Interviewer: The target is a rubrerythrin diiron-binding domain-containing protein from Desulfuribacillus: MAGGVSQIELTKVAFDQAVESKEEMIKKTAKVIQIIDDIEVRKLLEEFIVQDEQHVKMLKDKMDKLHLV

The starting nanobody, numbered sequentially along its chain, is: QVQLVETGGGLVQPGGSLKLSCAASGSPVTRYVMGWYRQAPGKQRELVATMLPSGFSFSEDSVKGRFTISRDNAKNTVYLQMNSLKPEDTAVYYCNANDWRDPNGNYWGQGTQVTVSS

The predicted pose of the binder on its target:
Amino acid sequence: MAGGVSQIELTKVAFDQAVESKEEMIKKTAKVIQIIDDIEVRKLLEEFIVQDEQHVKMLKDKMDKLHLV
Amino acid sequence: QVQLVETGGGLVQPGGSLKLSCAASGSPVTRYVMGWYRQAPGKQRELVATMLPSGFSFSEDSVKGRFTISRDNAKNTVYLQMNSLKPEDTAVYYCNANDWRDPNGNYWGQGTQVTVSS
């Protein structure tokens, strides 16, 4: 029974860290786009942002379903 | 094309708060990367906060924990909540709308003066 509580905490830490990492990457990528003139590079980097935003949403939705908030 | 009008600037004491508004017309704010910039006399314009079309937002390190960008889509308006104001926050604050997919899609408001007297 004690292992279940430990697994819940480990799972929450893992989700929190994944969300933080994705959100930091979104911020960094957005800053790089601001200084890039090449439209094709901007499009590629914007695609990365959209993908990371989707990952954050998926992580947060799963956290809610698992009652880890 | 989008037109931006900032309001809410003024004179405030150190430690005080102000909330700036950026009313947009002609296009939804959700189409753009919205930003708040500031320019103090003799300095370069600097970014202080960003709101992505998705609603993701972040504040720059120099104002982190004190300034928060937010958006009301129904009013087509973006805000900057400024708390714990310091004299070094004195500047003209500008709202910016940027469409990264359009090399000419960069729009600015007229700016609003924030003065923190000490």

Designer: All structures and binding outcomes here are predicted, not measured.

Interviewer: Is the nanobody with Phe58 to Asp and Arg101 to Phe an improvement?

Designer: No, it's predicted to be a big step backward, with no reliable pose. In the parent sequence, Phe58 in CDR2 rests on the target's Lys27 and Ala30, and Arg101 in CDR3 on its Glu46. Losing either the ring or the positive charge could matter.

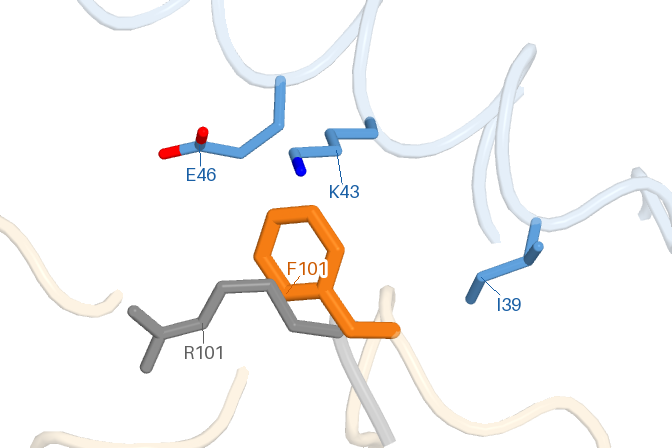
Arg101 to Phe near target Ile39, Lys43 and Glu46, with the old side chain gray, the new orange and target residues blue. The close-ups each come from a single predicted structure, whose polar contacts are dashed; some don't hold up in repeat predictions, and the text doesn't count them.

Interviewer: Do Phe56 to Pro, Phe58 to Tyr, Arg101 to His and Pro103 to Ala tighten binding?

Designer: No, predicted binding is far weaker, and the pose uncertain. Phe56 covers target Glu23 and Ile26, which proline probably cannot do, but any of the edits may contribute.

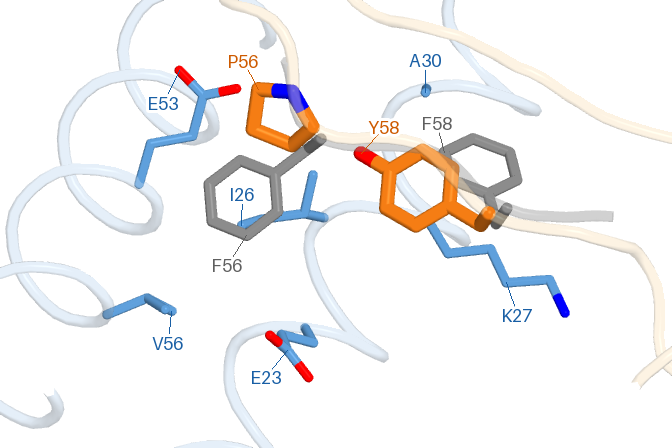
Phe58 to Tyr and Phe56 to Pro near target Glu23, Ile26, Lys27 and Ala30.

Interviewer: With Thr50 to Asp, Ser54 to Leu, Ser59 to Asp and Asp102 to His, would it hold more firmly?

Designer: No, much less firmly, with no dependable pose predicted. Leucine cannot make Ser54's hydrogen bond to target Glu53. The other positions have little or no target contact in the parent sequence.

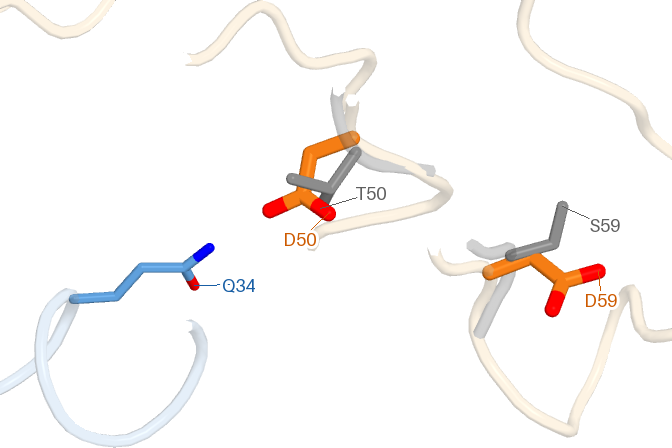
Thr50 to Asp and Ser59 to Asp, overlaid on the earlier pose, with target Gln34.

Interviewer: Weaker or stronger: Phe56 to Tyr, Phe58 to Gln, Trp100 to Ile and Pro103 to Met?

Designer: Far weaker in the prediction, which finds no convincing pose. Trp100 spans target Ala30, Ile33, Glu46 and Ile49. Isoleucine offers less surface, though both CDR2 phenylalanines change too.

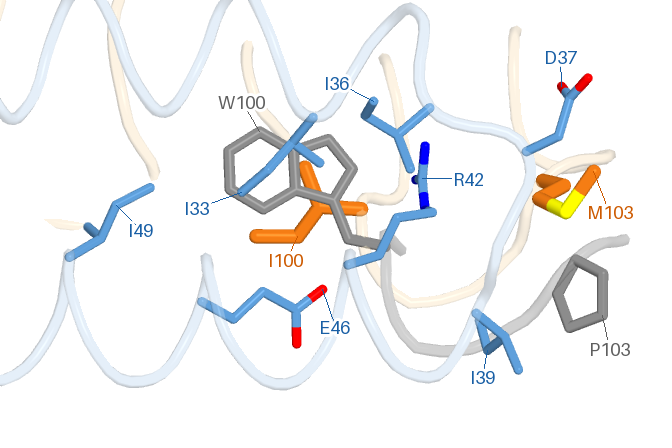
Trp100 to Ile and Pro103 to Met near target Ile33, Ile39, Glu46 and Ile49.

Interviewer: Does Phe58 to Asp with Ser59 to Gly improve on the parent sequence?

Designer: No, it's a large predicted setback, without a credible pose. Aspartate might seem suited to target Lys27, but the ring's nonpolar contact may matter more. Glycine could also loosen the backbone.

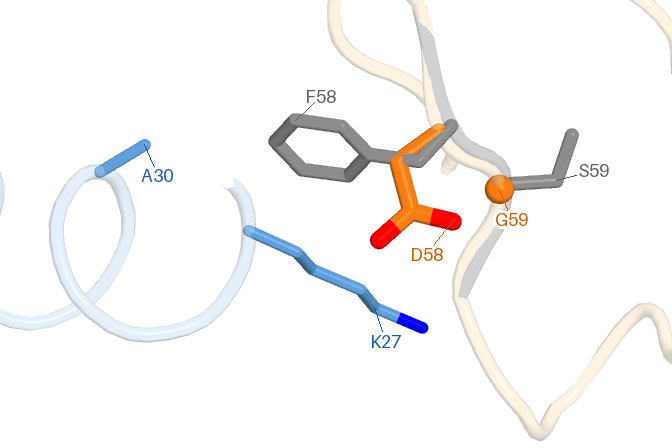
Phe58 to Asp and Ser59 to Gly, overlaid on the earlier pose, with target Lys27 and Ala30.

Interviewer: Does the design with Phe56 to Glu and Ser59 to Ala bind more tightly?

Designer: No, modelled binding is much weaker and its placement unclear. Ser59 only grazes target Lys27, so I suspect Glu56, which would put a negative charge beside target Glu23.

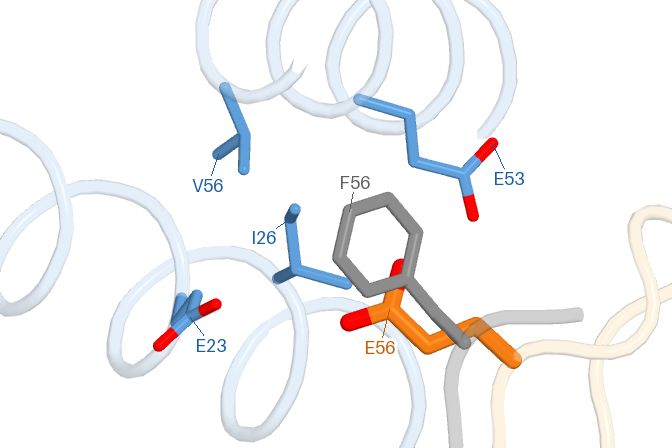
Phe56 to Glu near target Glu23 and Ile26.

Interviewer: Would Asp99 to Val and Pro103 to Thr, both in CDR3, give a firmer hold?

Designer: Yes, a firmer one is predicted, and this becomes the parent sequence. Asp99 has no stable contact, whereas Val99 makes a backbone hydrogen bond to target Arg42. Thr103 loses proline's faint touch on target Ile39. The binder's Arg101 gains a backbone bond to target Glu46, and Leu52 replaces Trp100 against target Ala30, suggesting the loop settles differently.

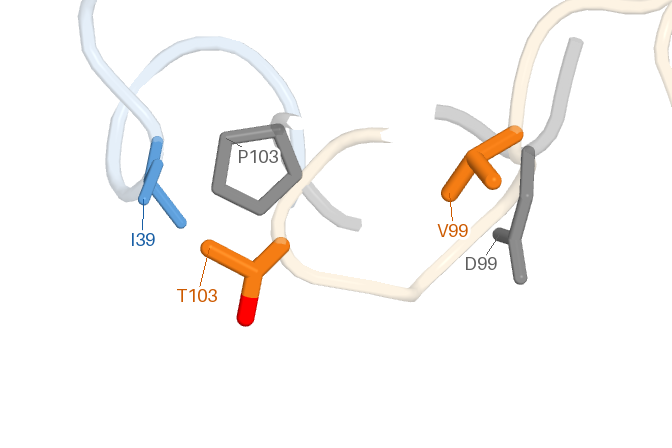
Asp99 to Val and Pro103 to Thr, with target Ile39.

Interviewer: Ser57 to Thr with Asn98 to Tyr: weaker or stronger?

Designer: Weaker, as computed. Position 57 stays off the target. Tyr98 lies against target Gln34 and hydrogen-bonds to Arg42, both of which asparagine only brushes. However, the binder's Leu52 and Phe58 leave target Ala30, and Asp61 loses its salt bridge to target Lys27, perhaps outweighing the gains.

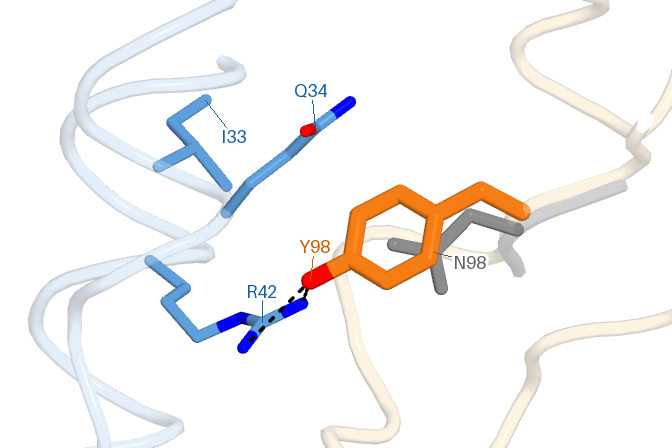
Asn98 to Tyr near target Ile33, Gln34 and Arg42.

Interviewer: Are Ser54 to Arg and Phe56 to Lys an improvement?

Designer: No, a predicted step backward. Arg54 forms a salt bridge with target Glu53, and Lys56 with target Glu23, but Phe56's cover over target Ile26 goes and Phe58 shifts there from Ala30. Exposed charge pairs may not repay lost nonpolar contact.

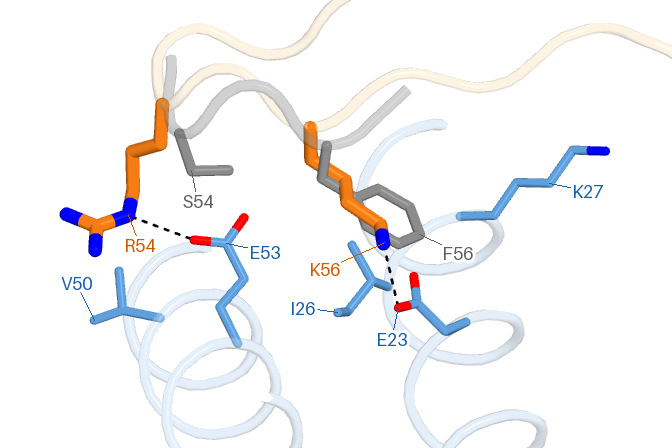
Phe56 to Lys and Ser54 to Arg near target Glu23, Ile26 and Glu53.

Interviewer: Is binding tighter with Phe56 to Leu and Phe58 to Tyr?

Designer: No, it's expected to be far weaker, with no trustworthy pose. Both edits are conservative, so the phenylalanines' fit along the target helix from Glu23 to Lys31 may be exacting.

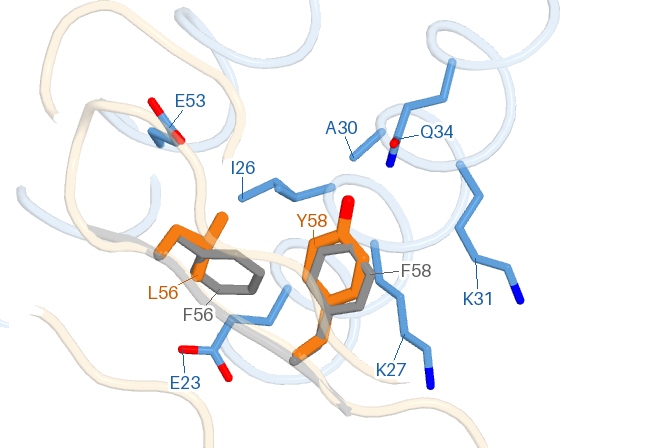
Phe58 to Tyr and Phe56 to Leu, overlaid on the earlier pose, with target Glu23, Ile26, Lys27, Ala30 and Lys31.

Interviewer: Would Val29 to Ile and Thr103 to Pro make it hold more firmly?

Designer: No, less firmly in the model. Position 29 in CDR1 stays clear of the target, while Pro103 meets target Ile39. Arg101 swaps its backbone bond to target Glu46 for a salt bridge, and Trp100 takes target Ala30 back from Leu52. Proline may restore the earlier loop arrangement.

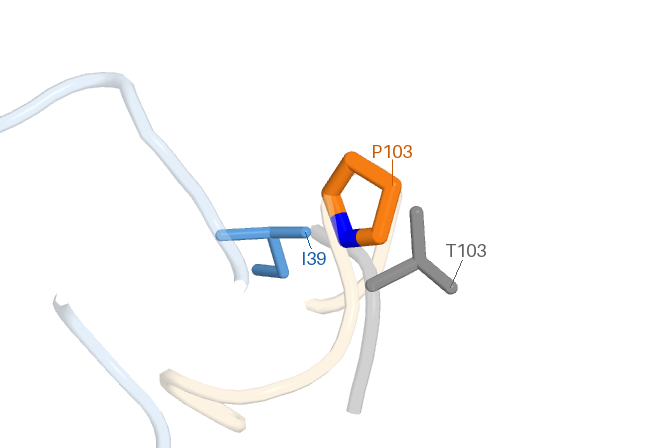
Thr103 to Pro beside target Ile39.

Interviewer: Weaker or stronger with Thr30 to Asn and Val33 to Tyr, in CDR1?

Designer: Predicted stronger, so both carry forward. Position 30 makes no lasting contact either way. Val33 only skims target Gln34, but Tyr33 reaches target Ala30, Ile33, Gln34 and Glu46, hydrogen-bonding to the last. A ring with a polar tip plausibly suits this mixed surface. The binder's Leu47 also gains target Lys31.

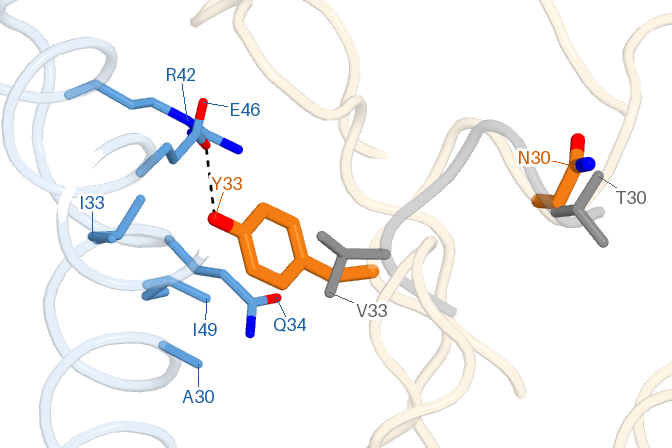
Val33 to Tyr and Thr30 to Asn, with target Ala30, Ile33, Gln34 and Glu46.

Interviewer: Do Leu52 to Val and Asn98 to Lys improve things?

Designer: No, the prediction is much worse, with no settled pose. Leu52 now touches target Ala30 and Ile49, which valine may be too short to reach. Asn98 hydrogen-bonds to the target's Gln34 backbone and Arg42, and that arginine could repel lysine.

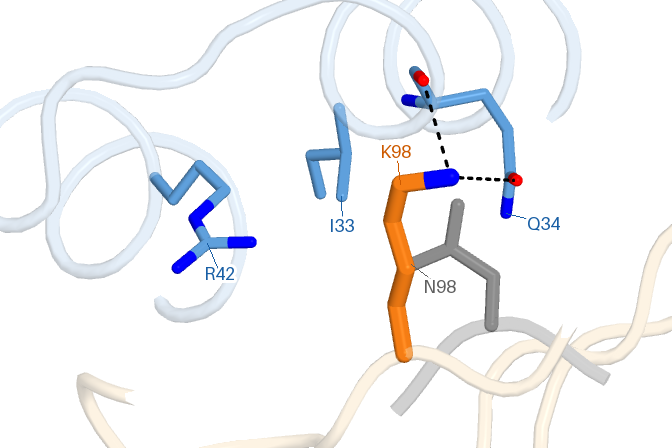
Asn98 to Lys near target Ile33, Gln34 and Arg42.

Interviewer: Does Ser54 to Asn with Trp100 to Phe bind more tightly?

Designer: No, computed binding is far weaker. Asn54 keeps the hydrogen bond to target Glu53. Trp100 lies against target Glu46 and Val50, but Phe100 moves to Ile33, Gln34 and Arg42, while the binder's Tyr33 loses target Ala30, Ile33 and Gln34. The smaller ring seems to displace the tyrosine.

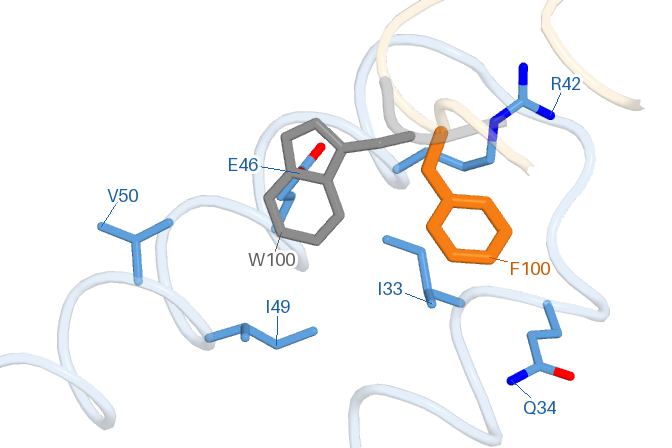
Trp100 to Phe near target Ile33, Gln34, Arg42, Glu46 and Val50.

Interviewer: Would the hold be firmer with Tyr33 to Val and Val99 to Asp?

Designer: No, the predicted hold is much looser. Neither restored residue keeps a stable contact, so the hydrogen bonds to target Glu46 and Arg42 go, as does the packing by the binder's Leu47 and Leu52. Trp100 moves onto target Ala30 and Ile33, apparently without compensating.

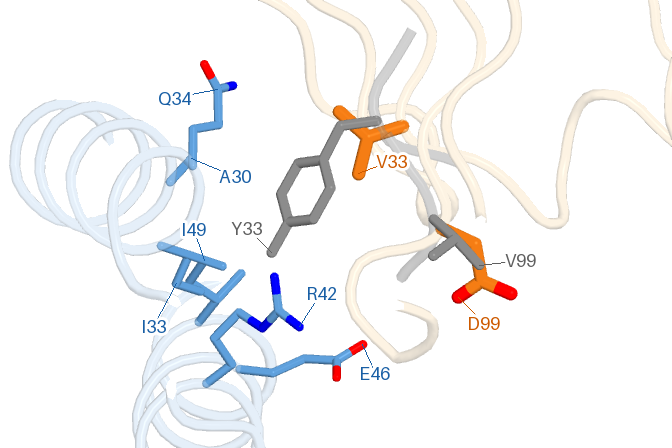
Tyr33 to Val and Val99 to Asp, with target Ala30, Ile33, Arg42 and Glu46.

Interviewer: Weaker or stronger: Asn98 to Tyr, Val99 to Phe, Asp102 to Ser and Gly105 to Ser?

Designer: Stronger by prediction, making this the parent sequence. Tyr98 keeps asparagine's contacts with target Gln34 and Arg42, adds packing against Ile33, and hydrogen-bonds to Ile33's backbone instead of Gln34's. Ser102 retains a backbone bond to target Arg42, which Phe99 and Ser105 only graze. Trp100 gains target Ile33 and Ile39. Tyr98 appeared in a weaker design earlier, so its value may depend on its companions.

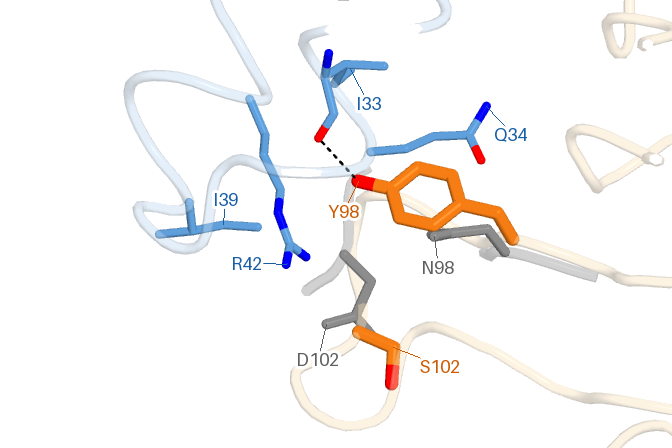
Asn98 to Tyr and Asp102 to Ser near target Ile33, Gln34, Ile39 and Arg42.

Interviewer: Is Tyr98 to Glu with Ser105 to Gly an improvement?

Designer: No, it's a steep predicted decline, leaving the pose unresolved. Glutamate could pair with target Arg42 but lacks a ring to cover Ile33 and Gln34. Ser105's contact is marginal, although glycine might make the loop more flexible.

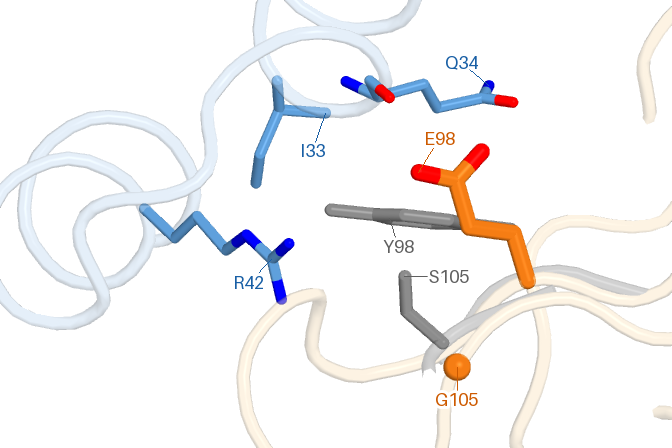
Tyr98 to Glu and Ser105 to Gly, overlaid on the earlier pose, with target Ile33, Gln34 and Arg42.

Interviewer: Which design is best overall?

Designer: The one carrying Asn30, Tyr33, Tyr98, Phe99, Ser102, Thr103 and Ser105, which has a confident modelled interface and is predicted to bind far better than the start: QVQLVETGGGLVQPGGSLKLSCAASGSPVNRYYMGWYRQAPGKQRELVATMLPSGFSFSEDSVKGRFTISRDNAKNTVYLQMNSLKPEDTAVYYCNAYFWRSTNSNYWGQGTQVTVSS

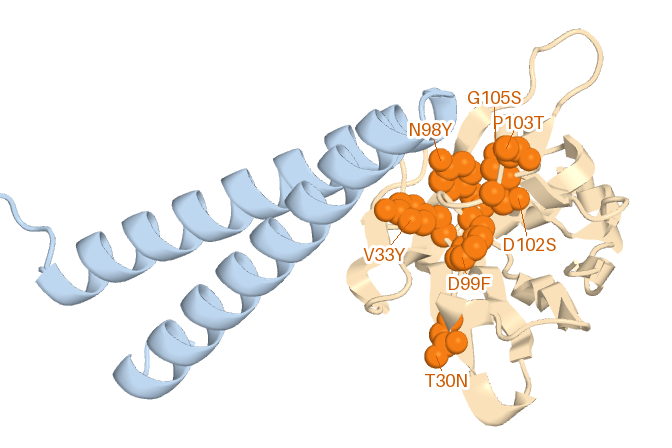
The final complex, with the target pale blue, the binder pale orange and side chains that differ from the start as orange spheres.

Interviewer: What does this target want from a binder?

Designer: The predictions favor aromatic side chains laid across its helices. Tyr33 covers target Ala30, Ile33 and Ile49 and hydrogen-bonds to Glu46. Tyr98 and Trp100 both engage target Ile33 and Arg42, and Phe56 and Phe58 line the stretch from target Glu23 to Lys31. Leu47 and Leu52 add nonpolar contact.

Polar contacts complete the interface: Ser54 with target Glu53, Ser102's backbone with target Arg42, and the framework's Glu60 and Asp61 with target Lys31 and Lys27.

The predictions argue against shrinking those rings or trading them for charges, even complementary ones. Since edits always come in groups, each position's role remains an inference.